The target is thioredoxin: MEQIKELTDEKLANITQNGRVVVEFSADWCPDCRFLEPFMPAIEQDFADAKFYNVDRDESIDIAKKLNIMGIPSFVVYQDGQEIGRLVNKDRKTKKEVEDFLRSLD

The starting nanobody, numbered sequentially along its chain: DVQLVESGGGSVQAGGSLRLSCAASGRTSSIDIVAWFRQAPGKEREFVVAIKISSLITSYADSVKGRFTISVDNAKDTVYLQMNSLKPEDTAVYYCAAIDKDSGFPGDFDYWGLGTQVTVSS

A model of the two together, with the target as the first chain:
Amino acid sequence: MEQIKELTDEKLANITQNGRVVVEFSADWCPDCRFLEPFMPAIEQDFADAKFYNVDRDESIDIAKKLNIMGIPSFVVYQDGQEIGRLVNKDRKTKKEVEDFLRSLD
Amino acid sequence: DVQLVESGGGSVQAGGSLRLSCAASGRTSSIDIVAWFRQAPGKEREFVVAIKISSLITSYADSVKGRFTISVDNAKDTVYLQMNSLKPEDTAVYYCAAIDKDSGFPGDFDYWGLGTQVTVSS
């Protein structure tokens, strides 16, 4: 999964403009993010048709606020430049919950 | 409101140990996450460790993993940081910080202590 430290409106448009793109928001201090982290490689493999990016919420706080990312870890999914779904809250997320969400977008 | 007071800092030789305490007072039931940050002279403040109070799930910075351990005593509203195998690069002011469950934009650290100095000599 590619890490993006400082996400801007321009960068977001660039990385999401083609295909299915999954953007995960997280932070190093976030225990729920650390809980999910070991499962992300398997999730990426199970959804290999999508491109995954991880964004540091604190280094990209302006864009996180614009997107209303009200908790972490959170996911926003794009298809050809348009948001098609999101899983945004402060709750811990399991591998199953994330995969169920991603599957629901088909 | 919540107030956080750190204690337990001091000077120690490399390879030694220290235990920091972060005592919380006020509306302590509103605390969601407690974390330790540190700042060395001339450097940006950096994340050390965090714990979610409700689940006790932790996050450690790679630089301290295996050497530092965070723990909670809910009866005393106190969080501890056990620092073992200390290195000169661990020298910093250590700050306790907390996230309120009711924060306006979730994930911002709402409460900060004034810090406690840790000095590790070679």

Every structure and effect on binding here is computed from a predicted interface, not measured.

What does D110H do to the binder's CDR3, where Asp110 makes no lasting contact with the target? It is predicted to be harmless, but no help. The histidine finds no partner either, which probably explains the indifference. The starting sequence remains the working design.

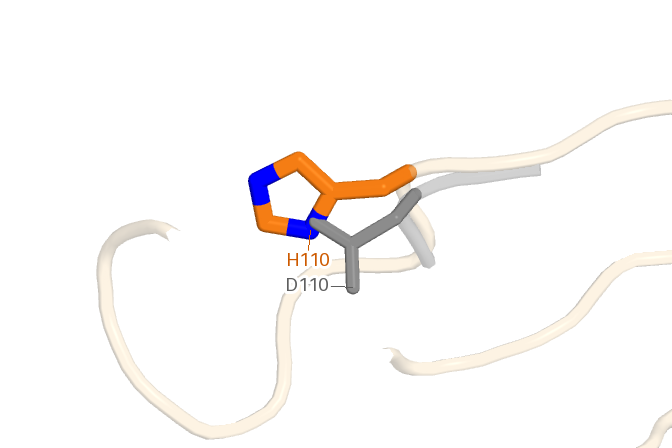
D110H, with the old side chain gray and the new one orange; target residues, blue in other views, are too distant to draw. Each close-up shows one of several predicted models, with close polar atoms joined by dashes; a bond that most other predictions lack is treated as absent in the text.

What about K52S, I57L and I99Q together? In CDR2, Lys52 touches target Pro31 and forms a salt bridge with target Asp32, while Ile57 meets target Pro31, Phe35 and Arg92. In CDR3, Ile99 rests on target Trp29. The variant is predicted to bind better and becomes the working design. Ser52 loses the bridge, Leu57 keeps Phe35 and Arg92, and Gln99 stays on Trp29. The bridge seems dispensable, though no single change can take the credit.

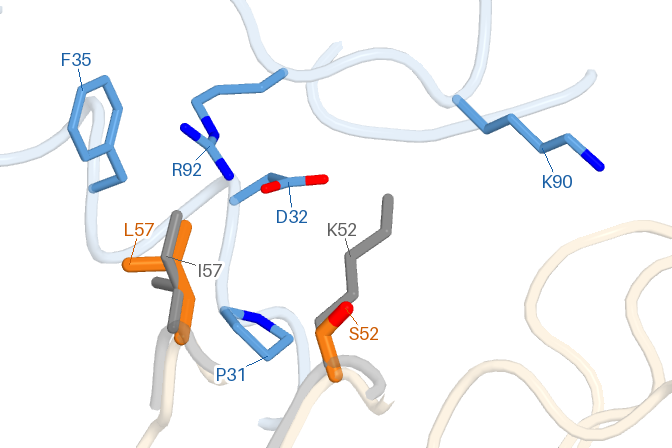
I57L and K52S with target Pro31, Asp32, Phe35 and Arg92.

How does P106L fare, given that CDR3's Pro106 lies against target Met70 and hydrogen-bonds through its backbone to target Arg57? The modelled interaction gets weaker. Leucine keeps both contacts and adds target Gly71 and Lys90, so proline's value may lie in restraining the loop.

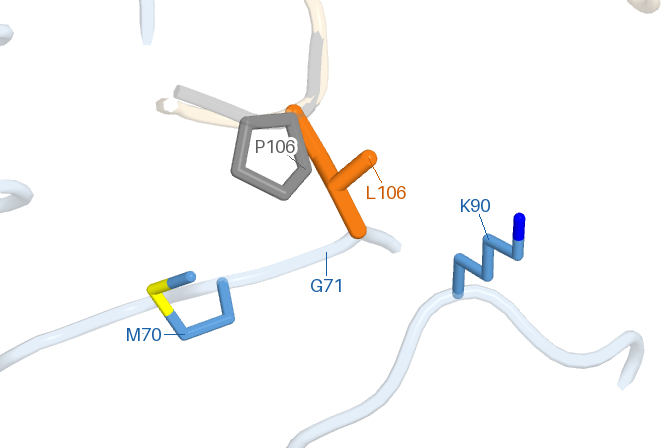
P106L with target Met70, Gly71 and Lys90.

What follows from A50Y, L57P and G107I? In CDR2, Ala50 touches target Trp29 and Leu57 touches target Phe35 and Arg92; in CDR3, Gly107's backbone bonds to target Arg57. The calculation strongly disfavors this round and cannot place the binder reliably. Crowding at two small residues, or a backbone strained by proline, could be responsible.

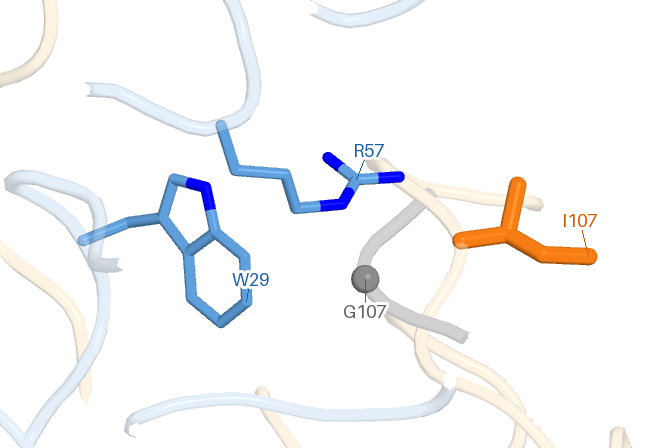
G107I laid onto the earlier pose, with target Trp29 and Arg57.

And two tyrosines, I33Y and D108Y? CDR1's Ile33 touches target Pro31, and CDR3's Asp108 pairs with target Arg57. The variant is predicted to bind far worse. Tyr33 adds target Trp29 and Asp32, and Tyr108 meets target Asp58, but the salt bridge disappears, as do framework contacts with target Asp28 and Arg34. Those losses may outweigh the gains.

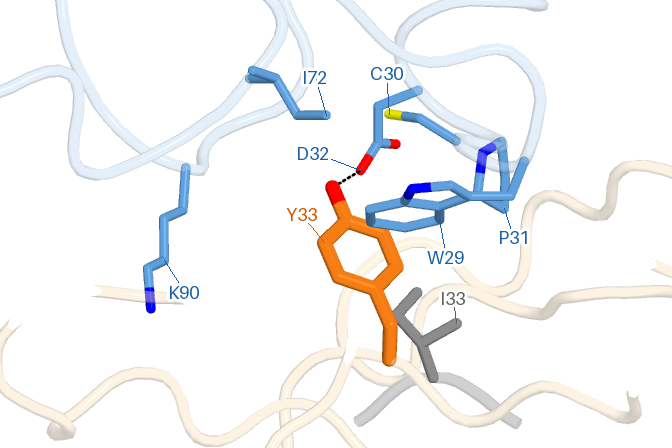
I33Y with target Trp29, Pro31 and Asp32.

What if the same positions take I33V and D108E, alongside S59P? CDR2's Ser59 touches target Trp29 and hydrogen-bonds to target Arg34 and the Asp28 backbone. The set is predicted to be very harmful, and no dependable complex emerges. Proline lacks serine's hydroxyl and backbone NH, making it a plausible but unproven culprit.

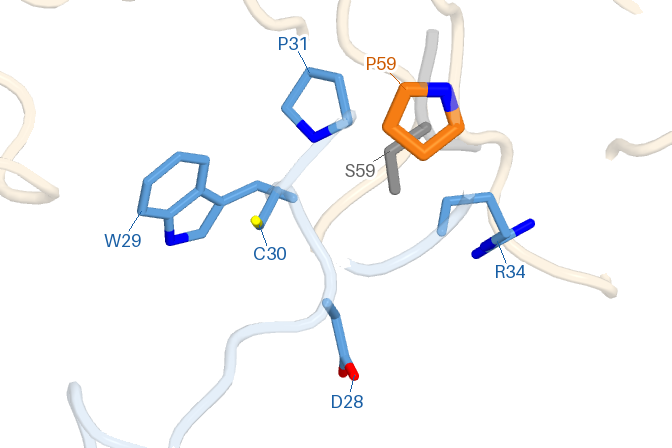
S59P with target Asp28, Trp29 and Arg34.

How does CDR3 respond to G107W, D108P and F109L? Gly107 and Asp108 hold target Arg57, while Phe109 leans on target Trp29. The modelled interaction becomes much weaker, with the binder's placement uncertain. Losing a flexible glycine, a charge and an aromatic ring at once probably disrupts the loop's fit.

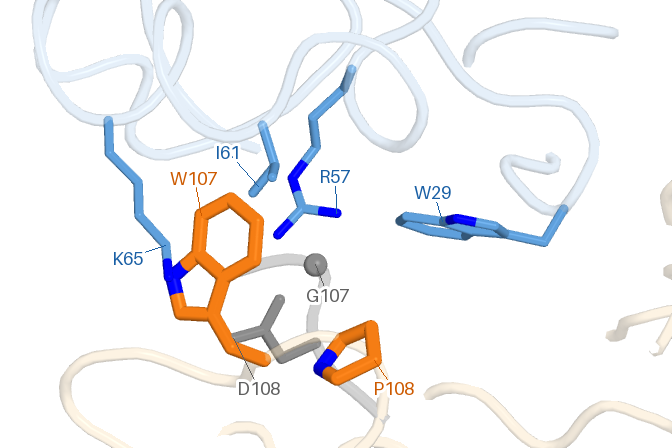
G107W and D108P laid onto the earlier pose, with target Trp29, Arg57, Ile61 and Lys65.

Where do I33L and P106R lead, with binder Ile33 on target Pro31 and binder Pro106 on target Met70 and Arg57? The pair is disfavored by the calculation. Leu33 adds target Trp29, but Arg106 only grazes Arg57, and binder Asp108 loses its salt bridge. A positive charge beside the target's arginine may unsettle that pairing.

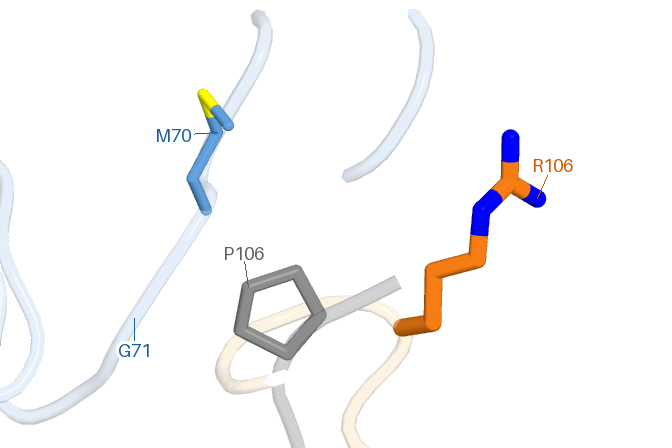
P106R with target Met70 and Gly71.

What does one hydroxyl do, when F109Y alters the CDR3 ring lying on target Trp29? Predicted binding is far worse. No trustworthy arrangement remains to explain why, but the site may lack room or a hydrogen-bond partner for the added group.

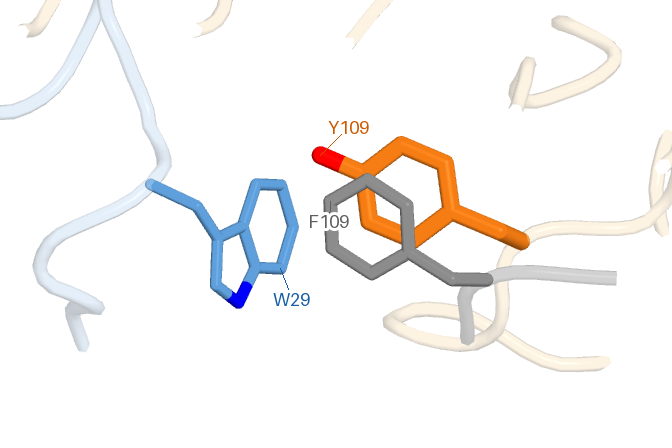
F109Y with target Trp29.

What comes of L57K, P106I and F109L? The binder's Leu57 touches target Phe35 and Arg92, its Pro106 target Met70 and Arg57, and its Phe109 target Trp29. This round is strongly disfavored by the calculation, which finds no clear binding mode. Lysine might repel Arg92, although either CDR3 change could also contribute.

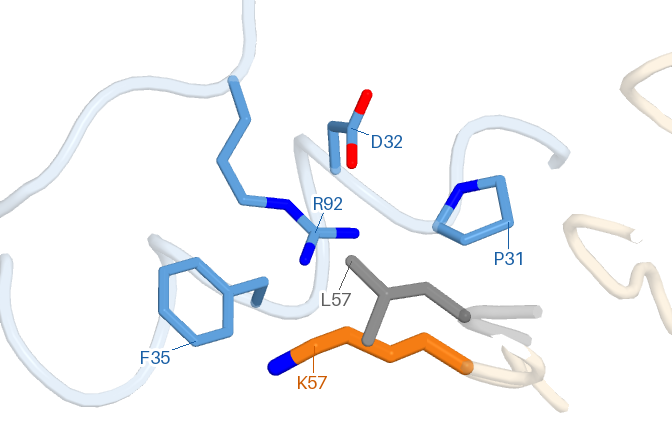
L57K with target Phe35 and Arg92.

How about L57R and P106L at two of those sites, plus F105M? CDR3's Phe105 nestles among target Arg57, Ile61, Lys65 and Met70. The trio is predicted to be very harmful, leaving the contacts undefined. Flexible methionine may fill that patch less well than a broad ring, but its effect is not isolated.

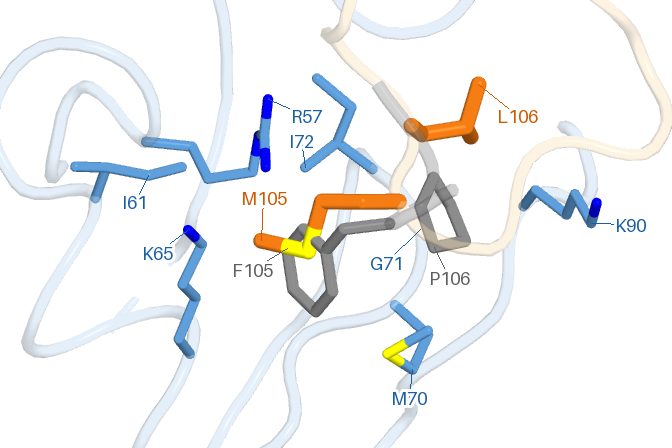
F105M and P106L with target Arg57, Ile61, Lys65 and Met70.

What happens with D32K in CDR1 and G104Q in CDR3, where neither old residue steadily touches the target? The modelled interaction gets stronger, and both enter the working design. Binder Lys32 brushes target Lys90, and Gln104 has no steady partner. Nearby, binder Ser103 gains a backbone hydrogen bond to Lys90, binder Phe105 reaches target Ala64, and binder Ile33 shifts from target Pro31 to Trp29. The benefit may be indirect, through resettled loops.

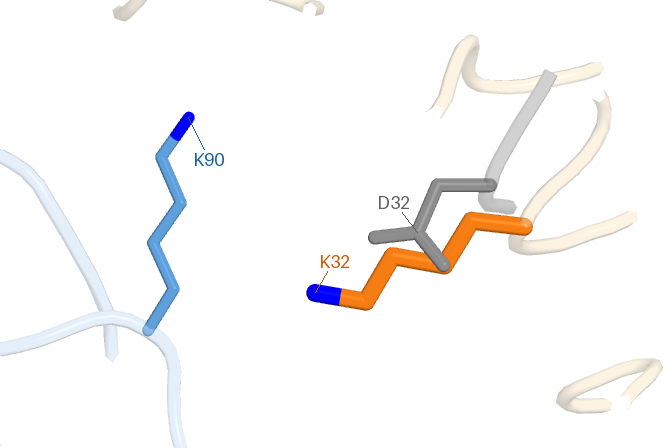
D32K with target Lys90.

What should we expect of A50K, L57I and F109Y? Binder Ala50 now just skims target Trp29 and Pro31, binder Leu57 touches target Phe35, and binder Phe109 rests on Trp29. The variant is predicted to bind much worse and has no reliable placement. F109Y could suffice, given its earlier result, and lysine may be too long for position 50.

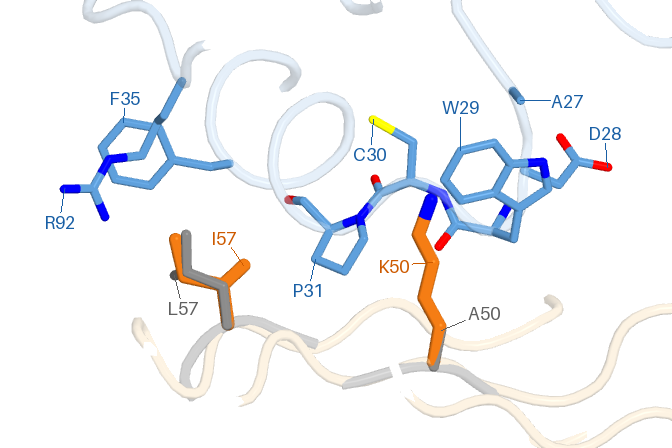
A50K and L57I laid onto the earlier pose, with target Trp29, Pro31 and Phe35.

How do S52E and S55G play out in CDR2, where Ser52 touches target Pro31 and Ser55 grazes target Arg92? Together they are predicted to be harmful. Glu52 keeps Pro31 and forms a salt bridge with Arg92, while Gly55 has no steady contact. The contacts hardly explain the loss; glycine may loosen the loop.

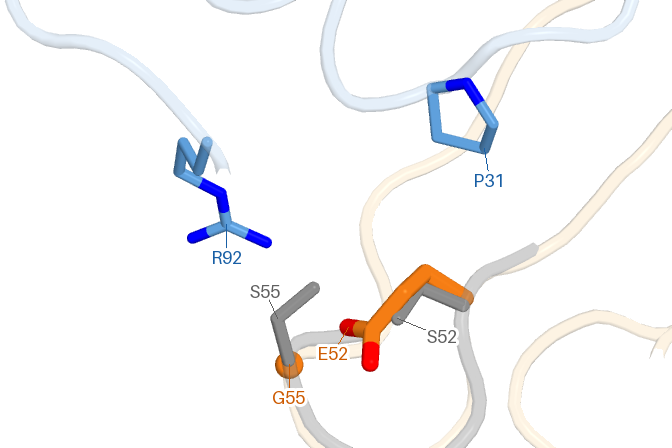
S52E and S55G with target Pro31 and Arg92.

What of two isomer swaps, I33L and I51L? CDR1's Ile33 sits on target Trp29, and CDR2's Ile51 brushes target Pro31. The modelled interaction weakens. Leu33 touches both target residues, while Leu51 drifts out of contact. Isoleucine's branching near the backbone may support the loops better.

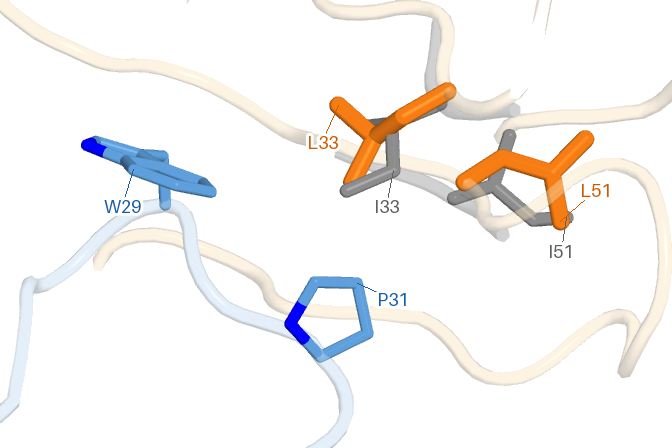
I33L and I51L with target Trp29 and Pro31.

And S52D alone, at the CDR2 serine resting on target Pro31? It is predicted to be helpful and joins the working design. Binder Asp52 keeps Pro31 and sits near the like charge of target Asp32, but binder Lys32 now forms a salt bridge with that target residue. The new pairing may outweigh the repulsion.

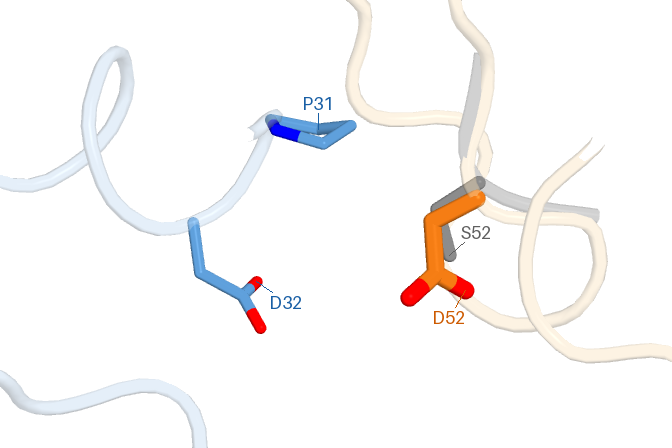
S52D with target Pro31 and Asp32.

What do L57I and P106W bring, with binder Leu57 on target Phe35 and binder Pro106 now on target Lys65? The calculation heavily disfavors them. Ile57 adds target Pro31 and Arg92, and Trp106 spreads over target Ala64, Lys65, Asn68 and Ile69. However, binder Phe105 loses target Arg57, Ile61 and Ala64, suggesting that tryptophan displaces its neighbor.

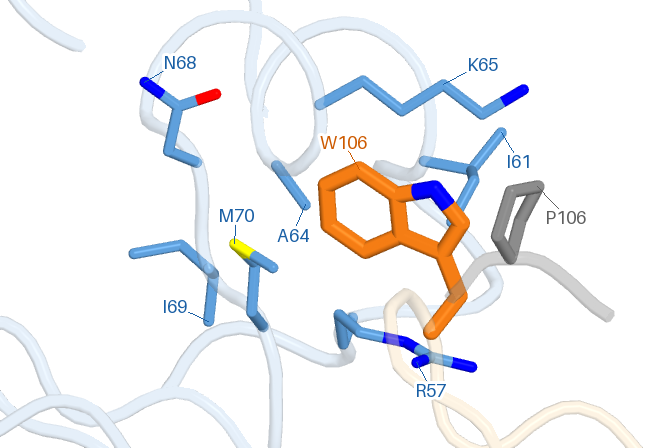
P106W with target Arg57, Ile61, Ala64, Lys65, Asn68 and Ile69.

The best design carries D32K, K52D, I57L, I99Q and G104Q, and is predicted to bind far better than the start: DVQLVESGGGSVQAGGSLRLSCAASGRTSSIKIVAWFRQAPGKEREFVVAIDISSLLTSYADSVKGRFTISVDNAKDTVYLQMNSLKPEDTAVYYCAAQDKDSQFPGDFDYWGLGTQVTVSS

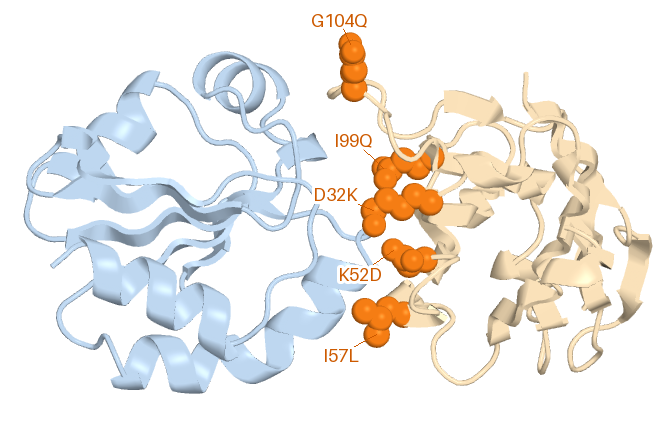
The final complex, with the target pale blue, the binder pale orange and changed side chains as orange spheres.

So what does thioredoxin want from a binder? The predictions favor nonpolar side chains around target Trp29, supplied by binder Ile33, framework Phe47 and Phe109. They favor keeping binder Phe105 on the patch around target Ile61 and Met70, followed by compact Pro106 and Gly107, and having binder Leu57 against target Phe35.

The favored polar contacts join binder Asp108 to target Arg57, binder Ser59 to target Asp28 and Arg34, and the backbone of binder Ser103 to target Lys90. Binder Lys32 pairs with target Asp32 when a short, acidic aspartate occupies binder position 52.

The predictions argue most directly against tyrosine at binder position 109 and leucine at 106. Less certainly, because the changes came in groups, they discourage bulk at 50 and 107, positive charge at 57, proline at 57, 59 or 108, and replacing Ile33. Extra contacts alone are a poor guide, since several variants reach new parts of the target yet are predicted to bind worse.